The target is a helix-turn-helix domain-containing protein from Microvirga.

Target sequence: MQIASSGGRRLRHAALAGRKLALETGRTVTRKELSAAARDAGKALDLRPAQRAVLSELVACWGEQEWERLLVWPSNDYFMTRTGLTERAIRRILRQLVDLQLVTPKDSPNGKRFAVKDLAGQVVDAFGFDLTPVYARRGDWAVMLLEQKQLREV

Starting nanobody (VHH), numbered sequentially along the chain: QVQLVESGGGLVQAGASLRLSCAASGSLSGIEIYAMGWYRQAPGKQRELVAAIASSSGYTNYADSVKGRFTISRDRAKNMVYLQMNSLKPEDTAVYYCNFGYFYGGGGGSSWGQGTQVTVSS

Modelled complex:
Amino acid sequence: MQIASSGGRRLRHAALAGRKLALETGRTVTRKELSAAARDAGKALDLRPAQRAVLSELVACWGEQEWERLLVWPSNDYFMTRTGLTERAIRRILRQLVDLQLVTPKDSPNGKRFAVKDLAGQVVDAFGFDLTPVYARRGDWAVMLLEQKQLREV
Amino acid sequence: QVQLVESGGGLVQAGASLRLSCAASGSLSGIEIYAMGWYRQAPGKQRELVAAIASSSGYTNYADSVKGRFTISRDRAKNMVYLQMNSLKPEDTAVYYCNFGYFYGGGGGSSWGQGTQVTVSS
């Protein structure tokens, strides 16, 4: 078994792991599309309710942008306020989402999360989480959901 | 509007091979195809999934009845999906349909082809 702790699940997760993911060039991502991808990922990976809530709040932080930057930088306090979870639970869940390759951490030297802005006030970089994996893998979610439907109908 | 055309079907004897192809055409501007698949429908039966492939990663899923005999593949640049069918059995007789899932302008959709008949005689 290449990727599953209980057979097929670990294999599927390992097959997704380690690939460099990128947005298609010239494609604008909308919040609606990103939200749908996150919902589908939650279903495909059978995420627990708290994991789905944190992932949903990551998406909610994202402003629509025309290009490749699906970066967000919410504090743990933001998550605590929005979800009602403890800081320990938030840290654990964020680590779980990273381990599932749904998001990628982009860490600053001191561990803080923030945006870098130019003189015009435009965001040009950020330290926090890159949401690209959950979006770029939406085909994987679709195929996994078809597999789940297939098993139920047998 | 994405239009799909299947090809490669026919009448063959048991044990033979066929290769199905499906091409997407029409207005593809602003469309991102994320998943592709093959379904089949035998007379009197419901349409069933045969194989699916995620466009970007190449992750695949197969119906149990075709594992080891059928292989799905795609050509992302040409917006094509293929189904190599080996060791065909009479039970594989069906109309085969391709299906593409895609996004456009904040929405999503899917398209089906018209189907191609595969008949496997004993």

All structures and binding effects described here come from computation, and none has been measured.

## Candidate 1: S57I+Y104L

S57I+Y104L underperforms the starting design in silico. The mutations put aliphatic side chains in place of a small polar residue in CDR2 and an aromatic one in CDR3. Neither design can be placed reliably on the target, so contacts cannot explain the difference. The starting sequence remains the working design.

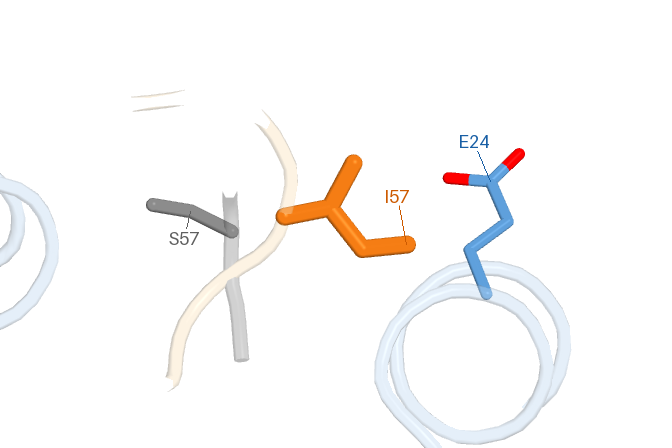
S57I is shown with target E24, with the old binder laid onto the new pose (old side chain gray, new one orange, target residues blue). Only one of the repeated predictions is pictured each time, with dashes for its possible hydrogen bonds; the text goes by what most predictions agree on, which may be fewer bonds.

## Candidate 2: S57H

With S57H, predicted binding is reduced. Histidine keeps this CDR2 position polar while adding a ring, but there is still no dependable binding geometry to interpret. Serine stays.

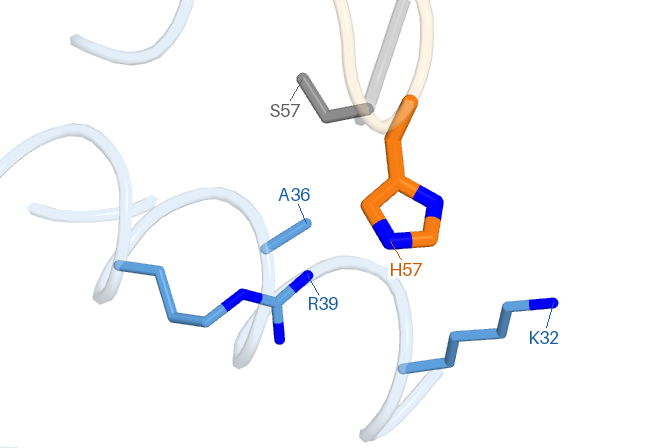
S57H is shown with target K32, A36 and R39, with the old binder laid onto the new pose.

## Candidate 3: A35L+F103I

A35L+F103I also reduces predicted binding and is dropped. It enlarges a CDR1 side chain and removes an aromatic ring from CDR3. The modelled complex remains too uncertain to show which change matters.

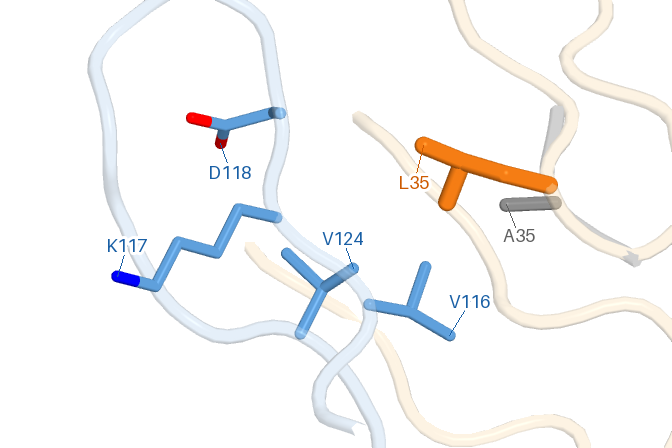
A35L is shown with target V116, K117, D118 and V124, with the old binder laid onto the new pose.

## Candidate 4: E32D+G108Y

E32D+G108Y greatly improves predicted binding and becomes the working design. The nanobody now adopts a well-defined pose. In CDR1, D32 lies against target R27, forms salt bridges with both R27 and R138, and hydrogen-bonds to target Y135. In CDR3, Y108 rests on target A36.

Aspartate carries the same charge as glutamate on a shorter side chain, which may position it better for the two arginines. Tyrosine adds packing surface and may steady a loop rich in glycine. The mutations arrive together, so neither can take the credit alone.

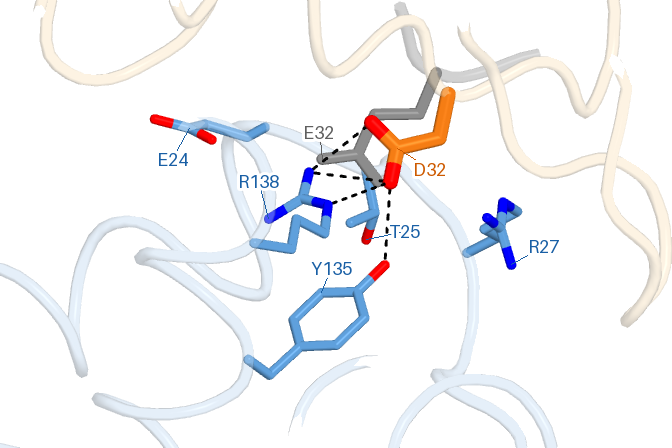
E32D is shown with target E24, T25, R27, Y135 and R138.

## Candidate 5: D32W

D32W underperforms the working design by a wide margin in silico, and the pose becomes uncertain. Tryptophan is bulky and neutral, so it cannot replace the salt bridges to target R27 and R138. This single mutation suggests that the charge of D32, its compactness or both help hold CDR1 in place.

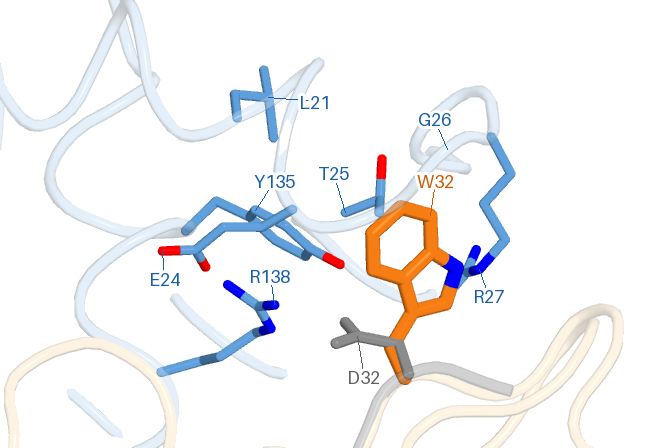
D32W is overlaid on the earlier pose, with target residues including R27, Y135 and R138.

## Candidate 6: I53Y

Predicted binding is sharply reduced by I53Y. In the working design, I53 of CDR2 only grazes target V143, and the mutant has no reliable placement. So slight a contact does not explain the loss. The larger ring may disturb the shape of CDR2, and isoleucine is retained.

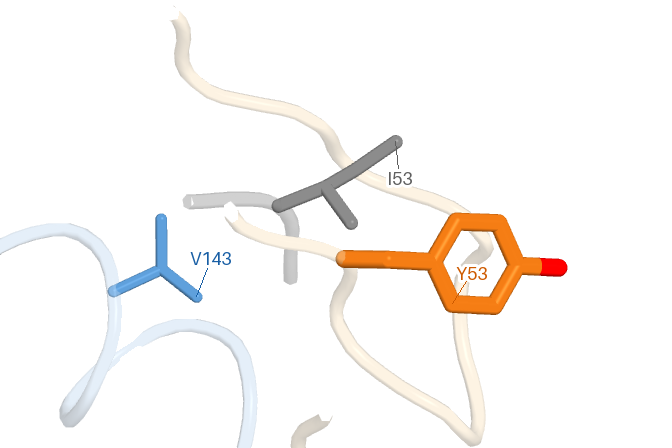
I53Y is shown with target V143.

## Candidate 7: A52M+N61H

A52M+N61H strongly underperforms in silico and is discarded. Before mutation, binder A52 sits against target V143, while binder N61 contacts target E147 and hydrogen-bonds to Q150. Afterwards, no clear pose emerges. Methionine may be too long for the space alanine fills, and histidine may not reproduce the amide's hydrogen bond, but the two CDR2 changes cannot be separated.

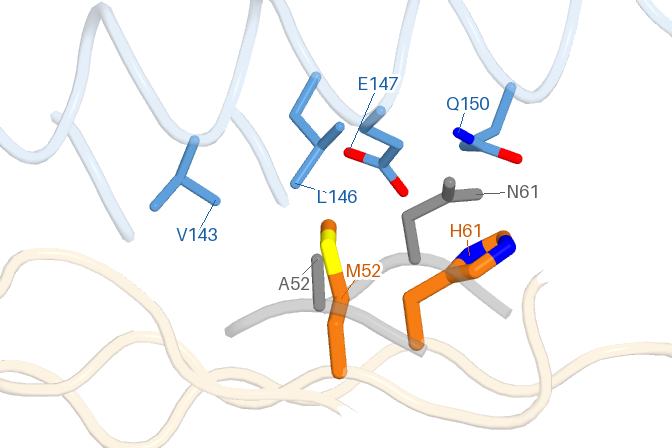
A52M+N61H is shown with target V143, L146, E147 and Q150.

## Candidate 8: G30L+Y59V

With G30L+Y59V, predicted binding is greatly reduced. G30 in CDR1 makes only glancing contact with target R27, whereas Y59 in CDR2 lies across target D140, V143 and M144. The mutant cannot be positioned with confidence. Valine is probably too short to cover that stretch of helix, although replacing the glycine may also contribute. Neither mutation is kept.

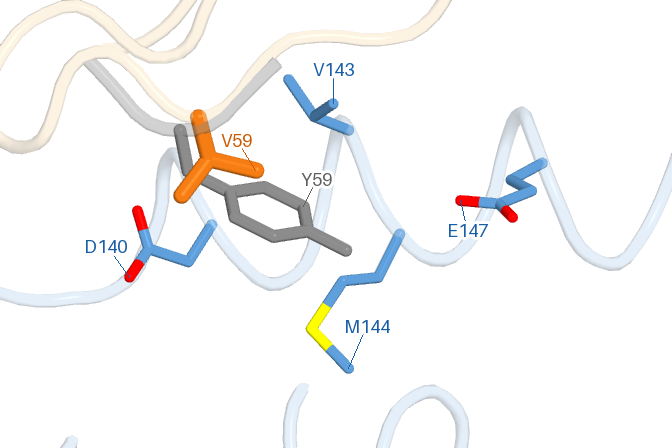
Y59V is shown with target D140, V143, M144 and E147.

## Candidate 9: D32Q+F103N

D32Q+F103N falls far below the working design in silico. Glutamine can form hydrogen bonds but lacks the charge that pairs D32 with target R27 and R138. In CDR3, asparagine removes the F103 ring that lies against target E33, Y135 and R138. Both changes plausibly weaken the hold on the same patch, and the defined pose is lost.

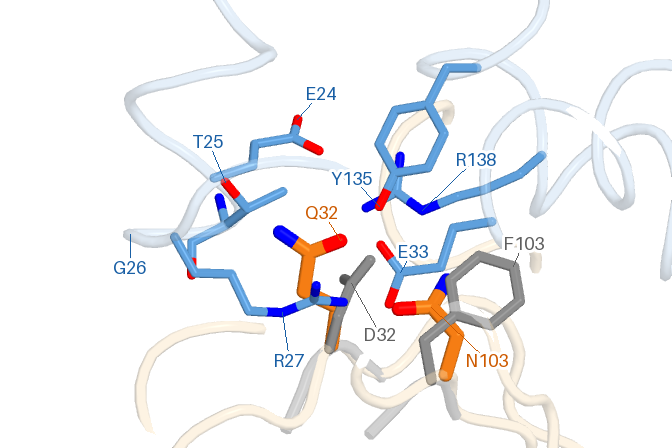
D32Q+F103N is overlaid on the earlier pose, with target residues including R27, E33, Y135 and R138.

## Candidate 10: G30Q

G30Q alone greatly reduces predicted binding. The glycine's marginal contact with target R27 does not account for this, and the mutant offers no trustworthy pose to inspect. CDR1 may need a backbone conformation or a tight turn that favors glycine, which would also fit the result for G30L+Y59V. G30 stays.

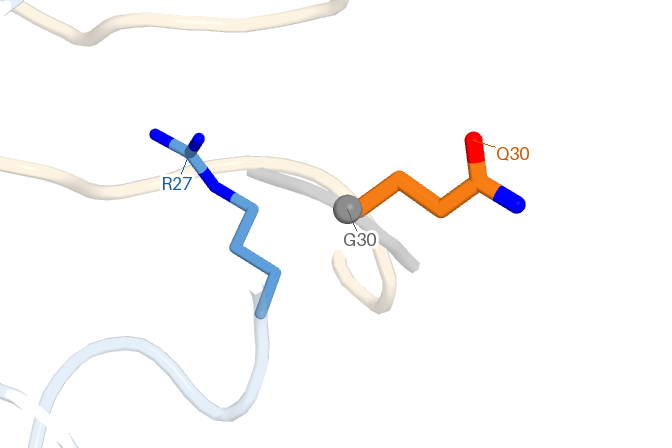
G30Q is overlaid on the earlier pose, with target R27.

## Candidate 11: S56V+G101H

S56V+G101H outperforms the working design in silico, and both mutations are carried forward. In CDR2, S56 only brushes target A136, while its replacement V56 packs against target L21, a natural nonpolar partner. In CDR3, G101 has no consistent target contact, and H101 just reaches target L146.

Other contacts shift as well. The backbone of binder G106 gains a hydrogen bond to target K32, while binder D32 loses its bond to Y135 and binder F103 no longer rests on R138. The benefit could come from either mutation or from this wider adjustment.

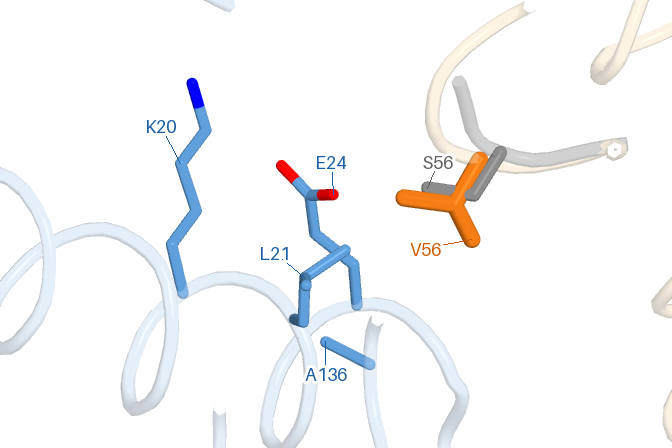
S56V is shown with target K20, L21, E24 and A136.

## Candidate 12: G107N

Predicted binding is improved by G107N, which joins the working design. Glycine at this CDR3 position hardly contacts target K32, but asparagine forms a hydrogen bond with it. An amide oxygen is a good acceptor for the lysine's amino group, so the added bond is a likely source of the gain.

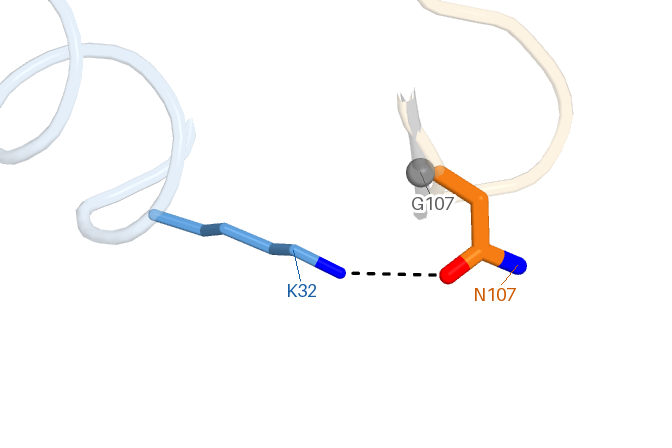
G107N is shown with target K32.

## Candidate 13: I53P+S57T

I53P+S57T underperforms heavily in silico and is not adopted. In the working design, I53 lightly touches target V143 and S57 hydrogen-bonds to target D140. The mutant has no settled pose. Proline restricts the backbone and may distort CDR2, while threonine keeps a hydroxyl but adds a methyl group that could misalign it. Either could be responsible.

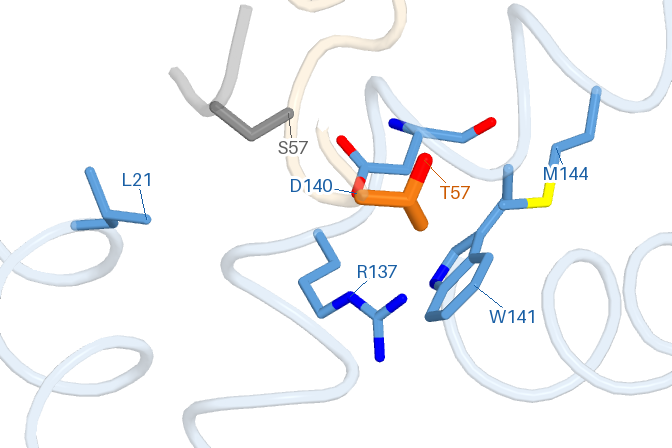
S57T is overlaid on the earlier pose, with target L21, R137, D140, W141 and M144.

## Candidate 14: Y59T+G106Y

Y59T+G106Y brings a large reduction in predicted binding. Threonine removes the ring that covers target D140, V143 and M144. Tyrosine at binder position 106 may reshape the CDR3 backbone that hydrogen-bonds to target K32. With the mutant's placement uncertain, both explanations are tentative, and the working design stands.

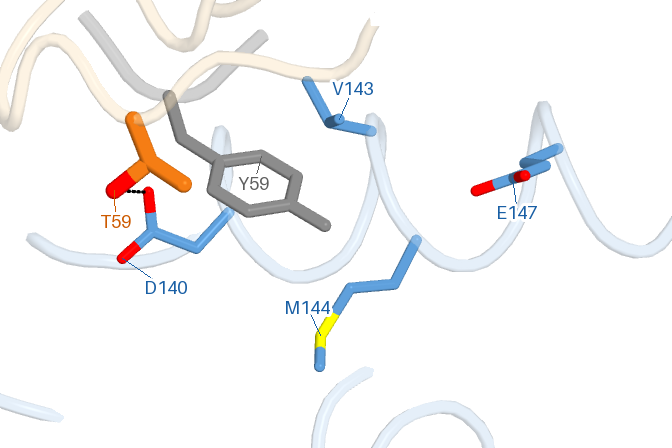
Y59T is shown with target D140, V143, M144 and E147.

## Candidate 15: I53L+Y59T

For I53L+Y59T, predicted binding is again far lower. Leucine is a conservative replacement for a residue that only skims target V143, so the loss of Y59 packing is the more obvious reason that no stable pose is found. However, every candidate that alters I53 also fares poorly, so leucine cannot be cleared. Both mutations are dropped.

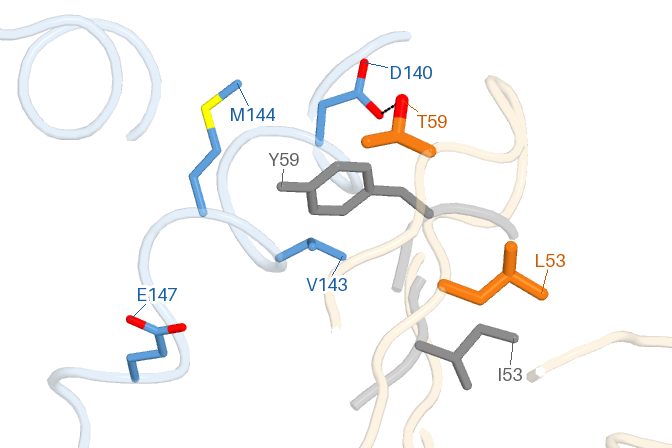
I53L+Y59T is shown with target D140, V143, M144 and E147.

## Candidate 16: D32R+A54G

D32R+A54G greatly underperforms the working design in silico. Binder D32 now sits near the like-charged target E33, which arginine might seem to suit. Yet the swap also puts a positive charge beside target R27 and R138, the aspartate's salt-bridge partners. A54G removes the CDR2 methyl group that fits against target G139 and D140. Repulsion and lost packing may both contribute, though the mutant's pose is too uncertain to tell.

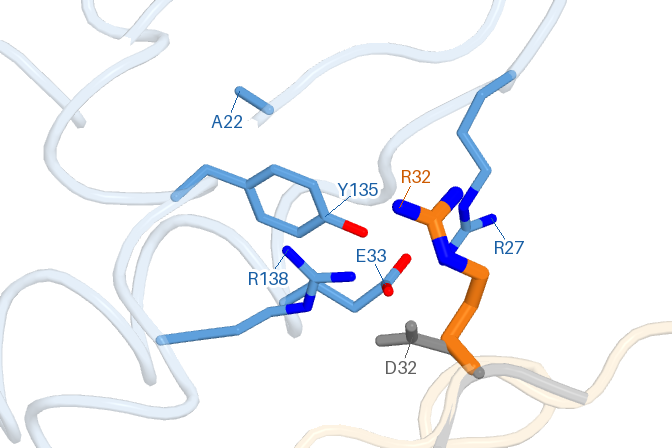
D32R is overlaid on the earlier pose, with target A22, R27, E33, Y135 and R138.

## Candidate 17: A35S+V56S

Predicted binding is greatly reduced with A35S+V56S, and neither mutation is kept. Here the pose remains defined. Like alanine, binder S35 makes only faint contact with target G139, A142 and V143. Binder V56, by now just brushing target L21, A136 and R138, reverts to a serine that hydrogen-bonds to target E24.

Elsewhere, binder D32 regains its bond to Y135 and is no longer close to E33, and binder F103 gains packing against A36 and Y135. In exchange, binder G106 loses its backbone bond to K32, and binder Y108 loses its packing against E33. These mixed changes do not clearly explain so large a drop, but they show that new hydrogen bonds need not improve a prediction.

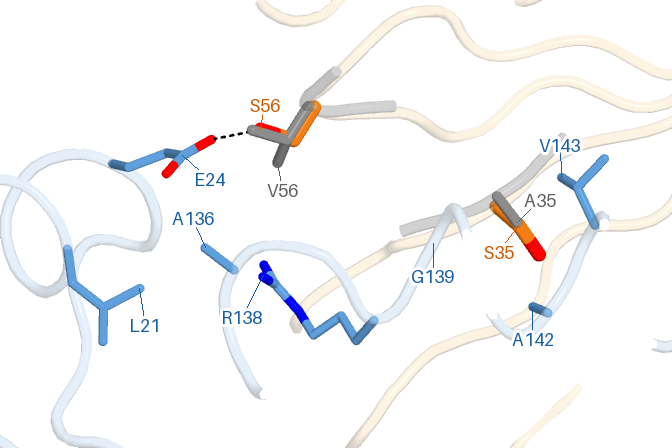
A35S+V56S is shown with target L21, E24, A136, R138, G139, A142 and V143.

## Final design

Candidate 12 is the best design overall. It carries E32D+S56V+G101H+G107N+G108Y, far outperforms the starting nanobody in silico, and has a confidently modelled interface.

Final sequence: QVQLVESGGGLVQAGASLRLSCAASGSLSGIDIYAMGWYRQAPGKQRELVAAIASVSGYTNYADSVKGRFTISRDRAKNMVYLQMNSLKPEDTAVYYCNFHYFYGGNYGSSWGQGTQVTVSS

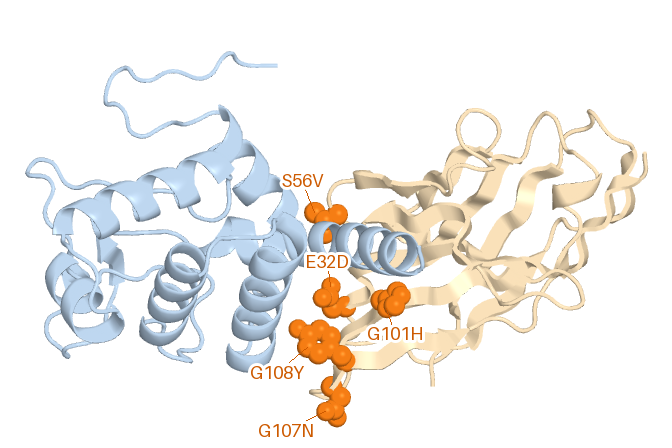
The final complex is shown with the target in pale blue, the binder in pale orange and the side chains that differ from the start as orange spheres.

## What this target wants from a binder

In CDR1, the predictions favor a short acidic side chain at position 32 to pair with target R27 and R138, even with target E33 nearby. Binder Y34 adds aromatic packing against target R138, G139 and A142.

Along the target helix from G139 to Q150, the favored CDR2 combines small residues with one broad ring. Binder A52 and A54 fit close to the helix, S57 hydrogen-bonds to target D140, Y59 covers target D140, V143 and M144, and N61 meets target E147. Nonpolar V56 is favored together with H101 in CDR3, though neither is tested alone. Two untested framework residues extend the interface: L49 against target L146 and Q150, and R76 in a salt bridge with target E24.

In CDR3, the predictions favor hydrogen bonds to target K32, supplied by the G106 backbone and by N107. Aromatic residues flank them, with F103 against target E33 and Y108 against target E33 and A36.

The predictions argue against neutral or positive residues at binder position 32, smaller side chains at 59, and replacing G30 or I53, although those two make little contact. Changes to A35, A52, A54, S57, N61, F103 and G106 also accompany reduced predicted binding, but that evidence comes mostly from paired mutations and is less certain.